The target is the phage tail assembly chaperone protein from an uncultured Caudovirales phage, and the binder is a nanobody.

Target sequence: MAIVYLEDGRLADQFVMGSEPYVLSDSLVMQPEDYALLTPEAIAAMKQARYDNWYAFITAPRPDPLPEDVSAGLPSEESSVVEV

Starting nanobody: EVQLQASGGGLVQAGGSLRLSCAASRSISSFVLNGWYRQAPGKQRELVASILMNGVLVYPDSVKGRFAISRDNAENTVYLQMNSLKPEDTAVYYCNTIGIFAESFWGQGTQVTVSS

Folding the sequences together gives this model.
């Protein structure tokens, strides 16, 4: 966990969550006065929600789901859009 | 943008009850936190209750057992039920919601005055 301040004065709470191969490195970016009102439980829940949202996007079936033997060399379309 | 409208404040005698409502102007399907805060004159704003996306409820000891936060996702509304009110609960009450990207939205305050 690393707290940094951006040029515009917002606080960034940097975090890493998950385990290989599903590891997210991200930040909670907020006004410092809003962040100061959060409890540890709230911060943890926000990070978990960010991870769950990201995980859901990168593991979601594509519009035409592959057969159950997807391990047979067919690449999943890797989507970087879930990294936002 | 999300606009929040807090309502339900008023004047009540000690021991009484009030229910605050916070209605969101848009869908809140990506909200991760809803909270109620209060600020009395000359004091800093403080947490009163929060409900997290995972269902966890957080209350400071000063209101635990007396206040209950709840959320109606279909109505995009968050409630604060306040029972056994004390003069020390007198403050302006603000609702807050936080989206999945940590975007924070605040409602206008609603005054709660508890007379002895």
């Amino acid at each position: 966990m690393a707290i940094v301040y951006l040029e515009d004065g917002r606080l960034a709470d940097q975090f890493v969550m998950g385990s290989e191969p599903y590891v997210l490195s991200d930040s909670l970016v907020m006004q410092p006065e809003d962040y100061a009102l959060l409890t540890p439980e709230a911060i943890a829940a926000m990070k978990q929600a960010r991870y769950d949202n990201w995980y859901a996007f990168i593991t979601a079936p594509r519009p035409d789901p592959l057969p159950e033997d997807v391990s047979a060399g067919l690449p999943s379309e890797e989507s970087s859009v879930v990294e936002v | 943008e999300v606009q929040l409208q807090a309502s339900g404040g008023g004047l009540v005698q000690a021991g009484g009850s009030l229910r605050l409502s916070c209605a969101a102007s848009r869908s809140i399907s990506s909200f991760v936190l809803n909270g109620w805060y209060r600020q009395a004159p000359g004091k800093q704003r403080e947490l009163v209750a929060s409900i997290l996306m995972n269902g966890v409820l957080v209350y400071p000891d000063s209101v635990k057992g007396r206040f209950a936060i709840s959320r109606d996702n279909a109505e995009n509304t968050v409630y604060l039920q306040m029972n056994s009110l004390k003069p020390e609960d007198t403050a302006v009450y603000y609702c807050n919601t936080i989206g999945i990207f940590a975007e924070s939205f605040w409602g206008q305050g609603t005054q709660v005055t508890v007379s002895s």

Every structure and every effect described here was computed from modelled complexes and judged at the interface; none was measured.

## Step 1: Ile100Val

Residue numbers run sequentially along each chain. Ile100 sits in the nanobody's CDR3, where its side chain packed against the target's helical Ala49, Arg50 and Asn53 while its backbone hydrogen-bonded to Arg50. The substitution trimmed that side chain slightly.

The predicted effect was neutral, so the template stayed as it was. Val100 kept Ala49, Asn53 and the backbone hydrogen bond, but no longer packed on Arg50. Elsewhere, the binder's Ser104 lost its packing on the target's Asp34. Valine is only a little smaller than isoleucine and just as greasy, which probably explains why so little changed.

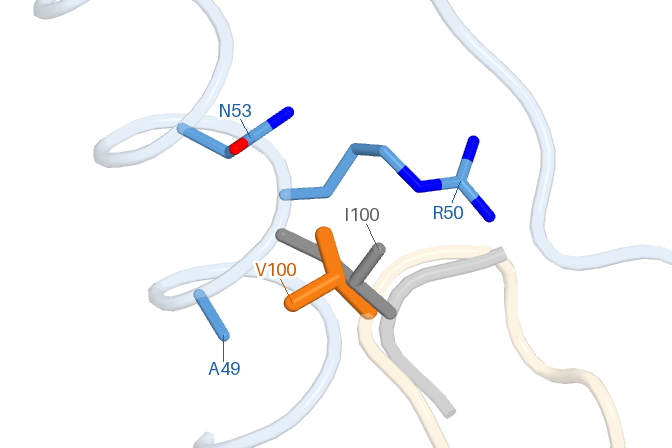
Ile100Val in close-up, with the old side chain in gray, the new one in orange, and the target's Ala49, Arg50 and Asn53 in blue. Here and below, any dashes link polar atoms that lie close in one sampled model; a bond that most other predictions lack is treated as absent in the text.

## Step 2: Val58Ile

Val58, at the edge of CDR2, made only glancing contact with the target's Thr39 and Glu41. The substitution kept the side chain greasy and made it slightly larger.

Here the predicted effect was positive, and Ile58 was carried into the template. It settled against Glu41, although Ser104 again lost its packing on Asp34. The likely reason is size: the longer side chain can cover the carbon-rich part of Glu41 that valine hardly reached.

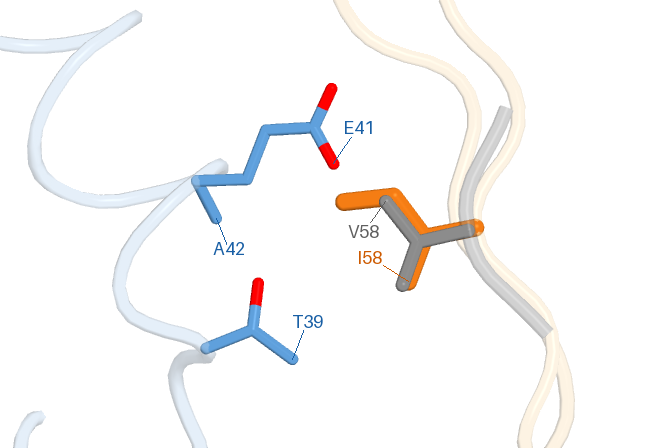
Val58Ile beside the target's Thr39, Glu41 and Ala42.

## Step 3: Leu52Gly + Ile100Val + Ser104Ala

Three binder positions changed together. Leu52 in CDR2 packed on the target's Ala42, Ile100 covered Ala49, Arg50 and Asn53, and Ser104 in CDR3 hydrogen-bonded to Asp34.

The predicted effect was strongly negative, and the template was kept. The model no longer placed the nanobody reliably, so no new contacts can be read. Glycine removes the greasy side chain at 52 and alanine cannot make serine's side-chain hydrogen bond. Either loss may have mattered, but this step cannot separate them.

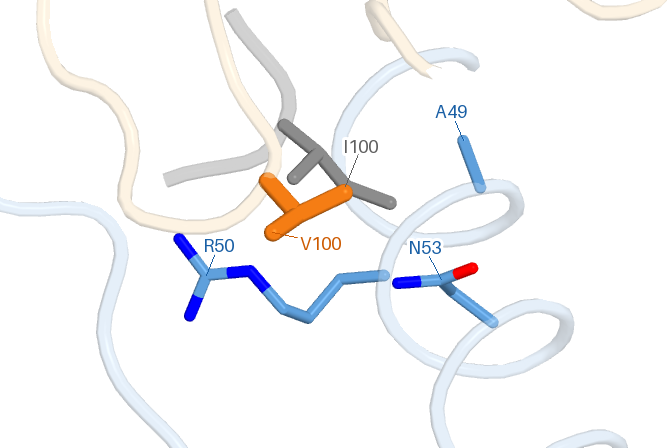
Ile100Val, one of the three substitutions, near the target's Ala49, Arg50 and Asn53.

## Step 4: Leu33Tyr + Val56Leu + Ile98Lys

Leu33 in CDR1 packed on the target's Ala42, Val56 in CDR2 only grazed Glu41, and Ile98 in CDR3 packed on Met46. The substitutions brought in a bulky aromatic ring, a larger greasy side chain and a positive charge, respectively.

This combination had a large negative predicted effect and was not carried forward. With no dependable placement, its contacts are unknown. A plausible contributor is Lys98, whose charge suits water better than the greasy surface of Met46, but the three changes were never separated.

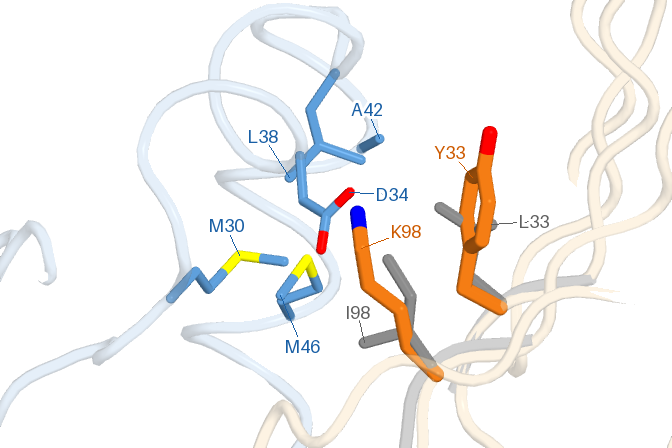
Ile98Lys and Leu33Tyr laid onto the earlier design's pose, with the target's Met30, Asp34, Leu38, Ala42 and Met46.

## Step 5: Val56Thr + Ile58Val + Ile98Leu

This step returned position 58 to valine, giving up the packing of Ile58 on the target's Glu41. It also replaced Val56, which skimmed Glu41, and Ile98, which packed on Met46.

The predicted effect was again strongly negative, leaving the template in place. Thr56 held no steady contact and Val58 shifted to Thr39, while Leu98 touched both Leu38 and Met46. The binder's Val32 gained Ala45, but Ser104 lost its hydrogen bond to Asp34. Reversing the Val58Ile gain may explain part of the drop; the contacts do not fully account for its size.

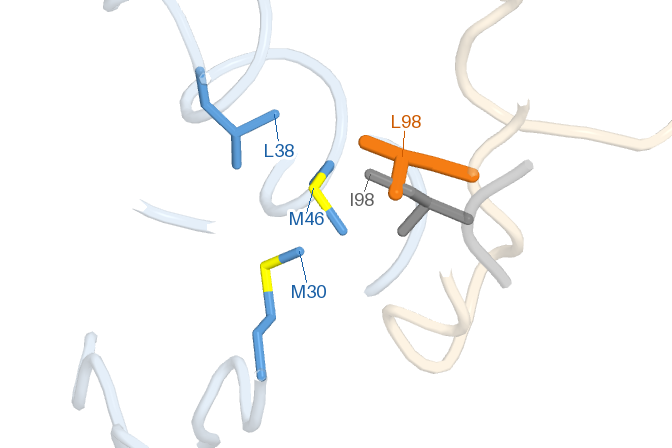
Ile98Leu next to the target's Met30, Leu38 and Met46.

## Step 6: Ala102Arg

Ala102 in CDR3 packed its small side chain on Leu28 and Met30, two greasy residues in a strand of the target. The substitution put a long, positively charged side chain there.

The predicted effect was negative by a wide margin, so Ala102 remained. The modelled complex lost its reliable arrangement, leaving no trustworthy new contacts. Arginine is both much larger and charged, and either property could be poorly suited to a spot where alanine sat against greasy residues.

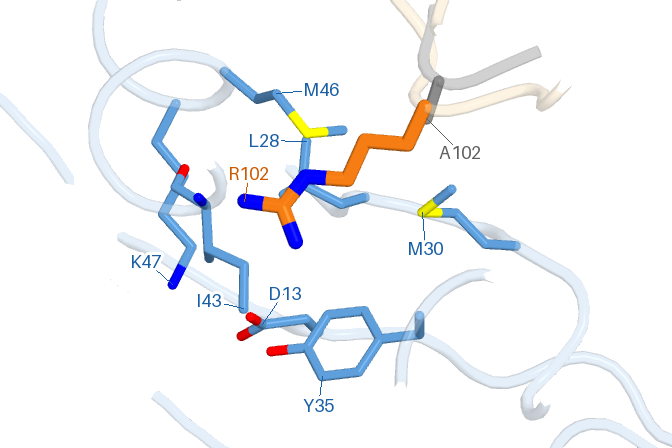
Ala102Arg laid onto the earlier design's pose, with nearby target residues including Leu28, Met30 and Met46.

## Step 7: Leu52Trp + Val56Arg + Ser104Tyr

Leu52 packed on the target's Ala42, Val56 brushed Glu41, and Ser104 hydrogen-bonded to Asp34. All three substitutions introduced larger side chains, two aromatic and one positively charged.

The outcome was a strongly negative predicted effect, and none of the three was kept. Once more the model could not settle on how the partners fit together. Added bulk is a reasonable suspect, particularly at 52 and 104, where the smaller residues already had contacts, but the step does not show which substitution was responsible.

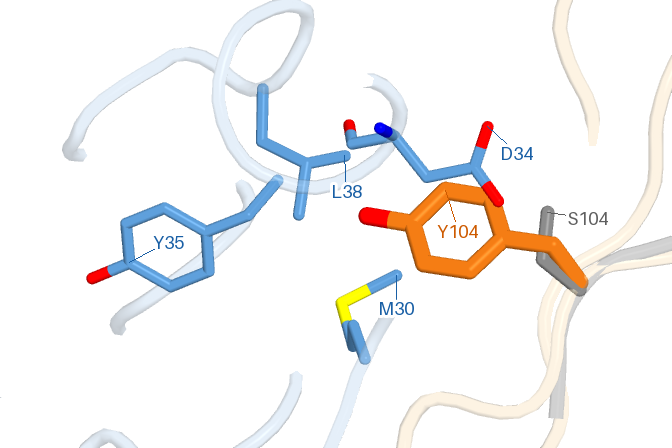
Ser104Tyr laid onto the earlier design's pose, with the target's Met30, Asp34, Tyr35 and Leu38.

## Step 8: Val56Lys

Val56 in CDR2 touched the target's Glu41 only lightly. This substitution, made alone, placed a positive charge opposite that negative one.

The predicted effect was neutral, and the template did not change. Lys56 did form a salt bridge with Glu41. A likely explanation is that the attraction was offset by the cost of drawing both charged groups away from water, so a visible new contact brought no clear predicted gain.

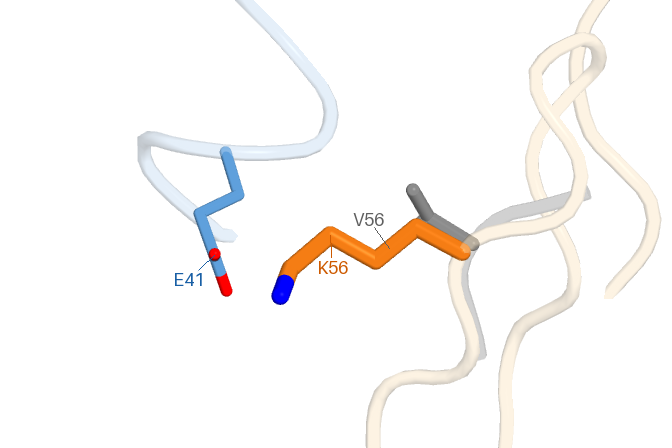
Val56Lys facing the target's Glu41.

## Step 9: Ile100Val

The substitution from the first step was tried again, now alongside Ile58. Ile100 still packed on the target's Ala49, Arg50 and Asn53, with its backbone hydrogen-bonded to Arg50.

No meaningful predicted effect appeared this time either, and Ile100 stayed in the template. Val100 kept its packing on Ala49 and Asn53 and the backbone hydrogen bond, giving up only the side-chain contact with Arg50. The repeat supports the earlier inference that this site tolerates a slightly smaller greasy residue.

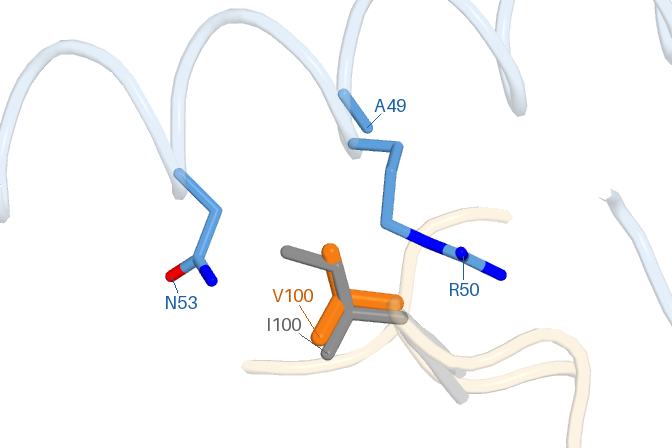
Ile100Val on the template containing Ile58, with the target's Ala49, Arg50 and Asn53.

## Step 10: Leu33Val + Val56Lys + Ile100Val

Two substitutions already tried singly were joined by a new one in CDR1. Leu33 packed on the target's Ala42, Val56 skimmed Glu41, and Ile100 packed on Ala49, Arg50 and Asn53.

The predicted effect was positive, and all three entered the template. Val33 touched Met46 as well as Ala42, Lys56 packed on Glu41, and Val100 kept Ala49, Asn53 and its backbone hydrogen bond to Arg50. The binder's Val32 gained Ala45, and Trp106 gained packing on Asp34. Since Val56Lys and Ile100Val were each neutral alone on this same template, the gain probably came from Leu33Val or from the combination; Leu33Val was never tested by itself.

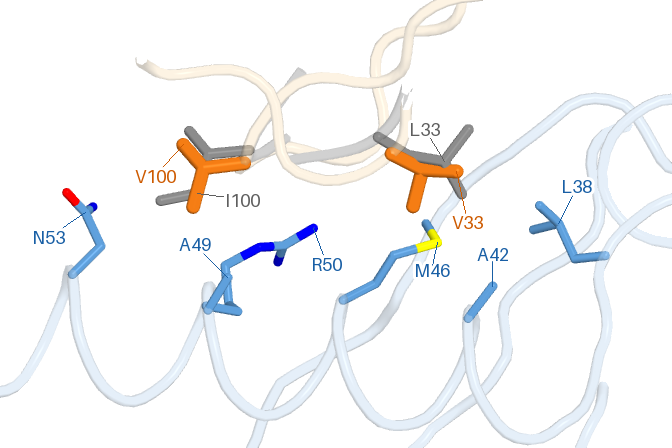
Ile100Val and Leu33Val against the target's Leu38, Ala42, Met46, Ala49, Arg50 and Asn53.

## Step 11: Leu52Glu

Leu52 in CDR2 now packed on the target's Glu41, Ala42 and Ala45, a largely greasy stretch of helix with one acid at its edge. The substitution replaced it with a negatively charged side chain.

The predicted effect was strongly negative, and Leu52 was retained. The placement became too uncertain to read contacts from. Glutamate would lose leucine's greasy packing and bring a second negative charge close to Glu41, which plausibly explains the drop.

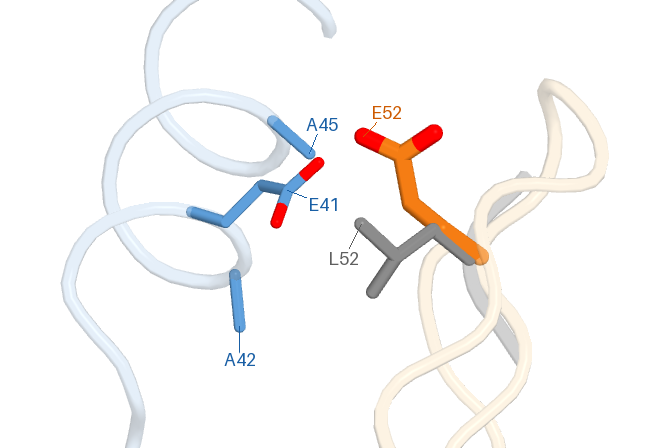
Leu52Glu laid onto the earlier design's pose, beside the target's Glu41, Ala42 and Ala45.

## Step 12: Val33Leu + Phe101Gly + Ser104Asp

Val33 packed on the target's Ala42 and Met46, Phe101 in CDR3 packed on Arg50, and Ser104 hydrogen-bonded to Asp34. The substitutions restored leucine at 33, removed the aromatic ring at 101 and added a negative charge at 104.

Together they had a large negative predicted effect, so the template stood. No reliable interface remained to inspect. Asp104 would bring like charge toward the target's Asp34, a likely source of trouble, though losing Phe101 may have contributed too.

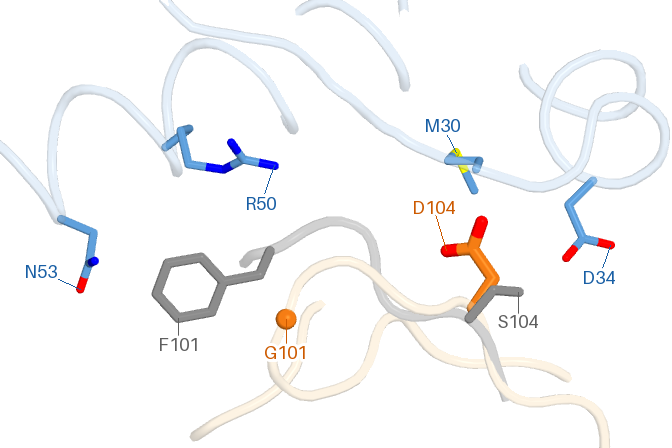
Ser104Asp and Phe101Gly laid onto the earlier design's pose, with the target's Met30, Asp34, Arg50 and Asn53.

## Step 13: Lys56Ser + Phe101Ile + Ser104Tyr

Lys56 packed on the target's Glu41, Phe101 on Arg50, and Ser104 hydrogen-bonded to Asp34. All three were replaced at once.

The predicted effect was negative, and strongly so; nothing was carried forward. Ser56 held no steady contact, Ile101 just grazed Asn53, and Tyr104 packed on Asp34 without the hydrogen bond. Binder residues Ile98, Ala102 and Trp106 also lost contacts with Leu38, Met30 and Asp34, respectively. The bulk of Tyr104 may have disturbed its neighbors, but the joint change leaves that unproven.

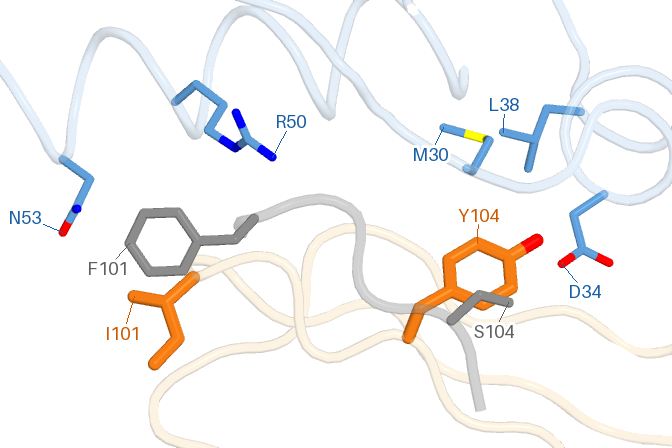
Ser104Tyr and Phe101Ile near the target's Met30, Asp34, Leu38, Arg50 and Asn53.

## Step 14: Ser104Asn

Ser104 was now changed alone. It hydrogen-bonded to the target's Asp34, and asparagine offered another polar, uncharged side chain, but a larger one.

The predicted effect was plainly negative, and serine was kept. Asn104 preserved the hydrogen bond and added packing on Met30 and Asp34. In exchange, the binder's Ala102 lost Met30 and Trp106 lost its packing on Asp34. The extra size probably displaced these neighbors, so more contact at one position did not help the interface overall.

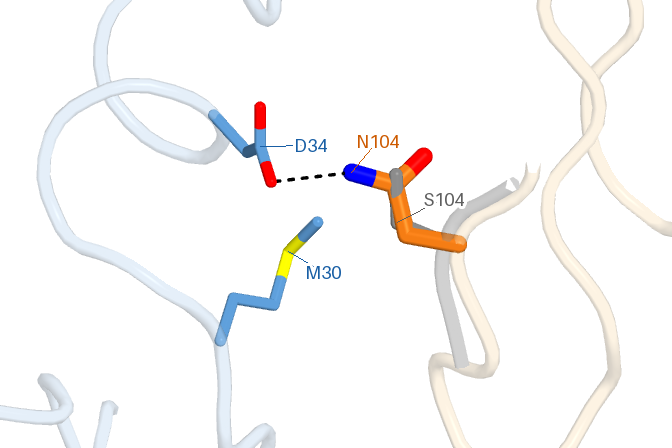
Ser104Asn beside the target's Met30 and Asp34.

## Step 15: Val100Glu

Val100 packed on the target's Ala49 and Asn53 while its backbone hydrogen-bonded to Arg50. The substitution introduced a longer, negatively charged side chain.

This gave a plainly negative predicted effect, and Val100 stayed. Glu100 retained the backbone hydrogen bond and packing on Asn53, and added a hydrogen bond to Asn53, but lost Ala49. Phe101 also lost Arg50, and Trp106 its packing on Asp34. Giving up greasy packing for a charge likely cost more than the new hydrogen bond returned.

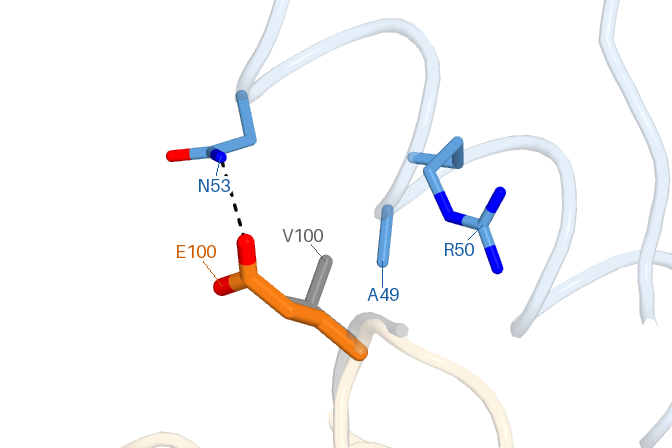
Val100Glu with the target's Ala49, Arg50 and Asn53.

## Step 16: Leu52Asn

Leu52 was again the site, packed on the target's Glu41, Ala42 and Ala45. Asparagine is smaller and polar, but carries no charge.

The predicted effect was strongly negative, and the template kept its leucine. The two partners had no trustworthy arrangement in the model. Because asparagine is neutral, charge repulsion cannot be the explanation here; the loss of greasy packing on the alanines is the likelier one.

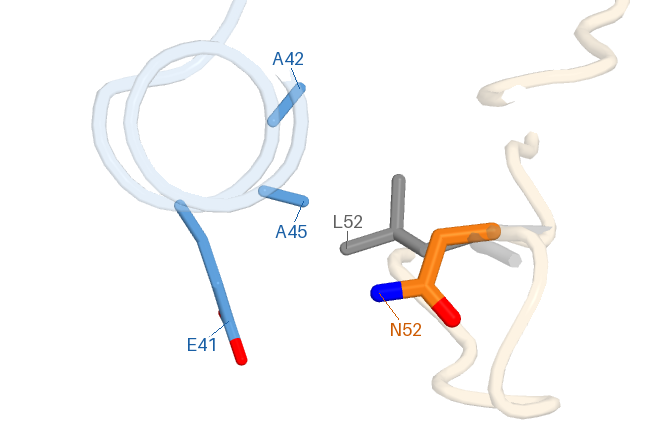
Leu52Asn laid onto the earlier design's pose, with the target's Glu41, Ala42 and Ala45.

## Step 17: Ala102Leu

Ala102 packed on the target's Leu28 and Met30. Unlike the earlier arginine, leucine is greasy and uncharged, so this substitution mainly tested size.

The predicted effect was strongly negative, and Ala102 remained in the template. The modelled interface again fell apart, leaving no contacts to interpret. Since a greasy residue also failed to suit the site, limited room is a reasonable inference.

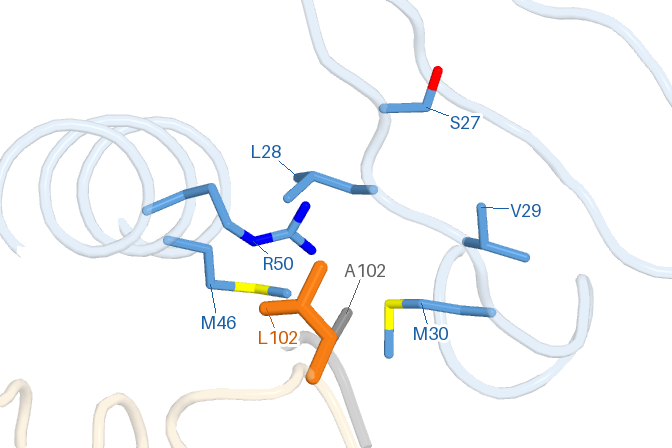
Ala102Leu laid onto the earlier design's pose, with nearby target residues including Leu28, Met30 and Met46.

## The best design

The template from step 10 finished as the best design, with a large positive predicted effect relative to the start. It carries Leu33Val + Val56Lys + Val58Ile + Ile100Val.

Final nanobody: EVQLQASGGGLVQAGGSLRLSCAASRSISSFVVNGWYRQAPGKQRELVASILMNGKLIYPDSVKGRFAISRDNAENTVYLQMNSLKPEDTAVYYCNTIGVFAESFWGQGTQVTVSS

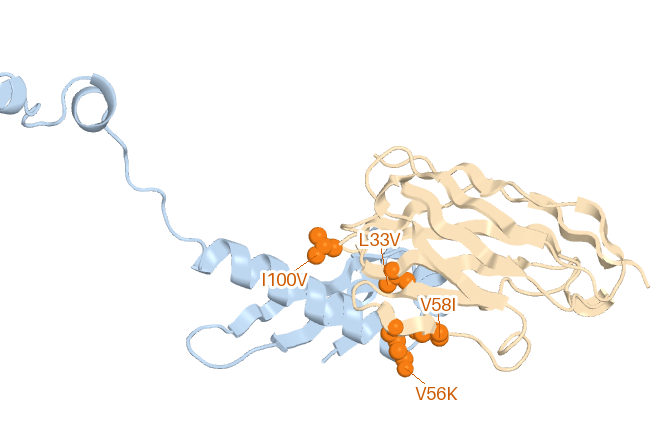
The whole complex, with the target in pale blue, the nanobody in pale orange, and the side chains that differ from the start as orange spheres.

## What this target wants from a binder

The predictions favor a compact, greasy surface against the target's helix from Ala42 to Ala49. Leu52 is the clearest requirement: glutamate and asparagine each had strongly negative predicted effects alone, and glycine and tryptophan appeared only in failing combinations. Val33 fits beside Ala42 and Met46, although its own contribution was never isolated. Position 98 appears to suit isoleucine against Met46, with the same caution. At 100, valine and isoleucine are interchangeable, while glutamate is disfavored.

Around the target's Leu28, Met30 and Asp34, small residues are favored. Ala102 should stay small, since both arginine and leucine were strongly unfavorable. Ser104 should keep its modest size and its hydrogen bond to Asp34; even asparagine, which preserved that bond, was predicted to be worse.

Near Glu41, Ile58 is favored over valine. Lysine at 56 is acceptable, but its salt bridge alone brought no predicted gain. Phe101 is worth keeping for its packing on Arg50, though it was altered only in combinations.

The main things to avoid are bulk at 102 and 104, and polar or charged replacements at 52. A new contact is not enough by itself: it should leave the neighboring ones intact.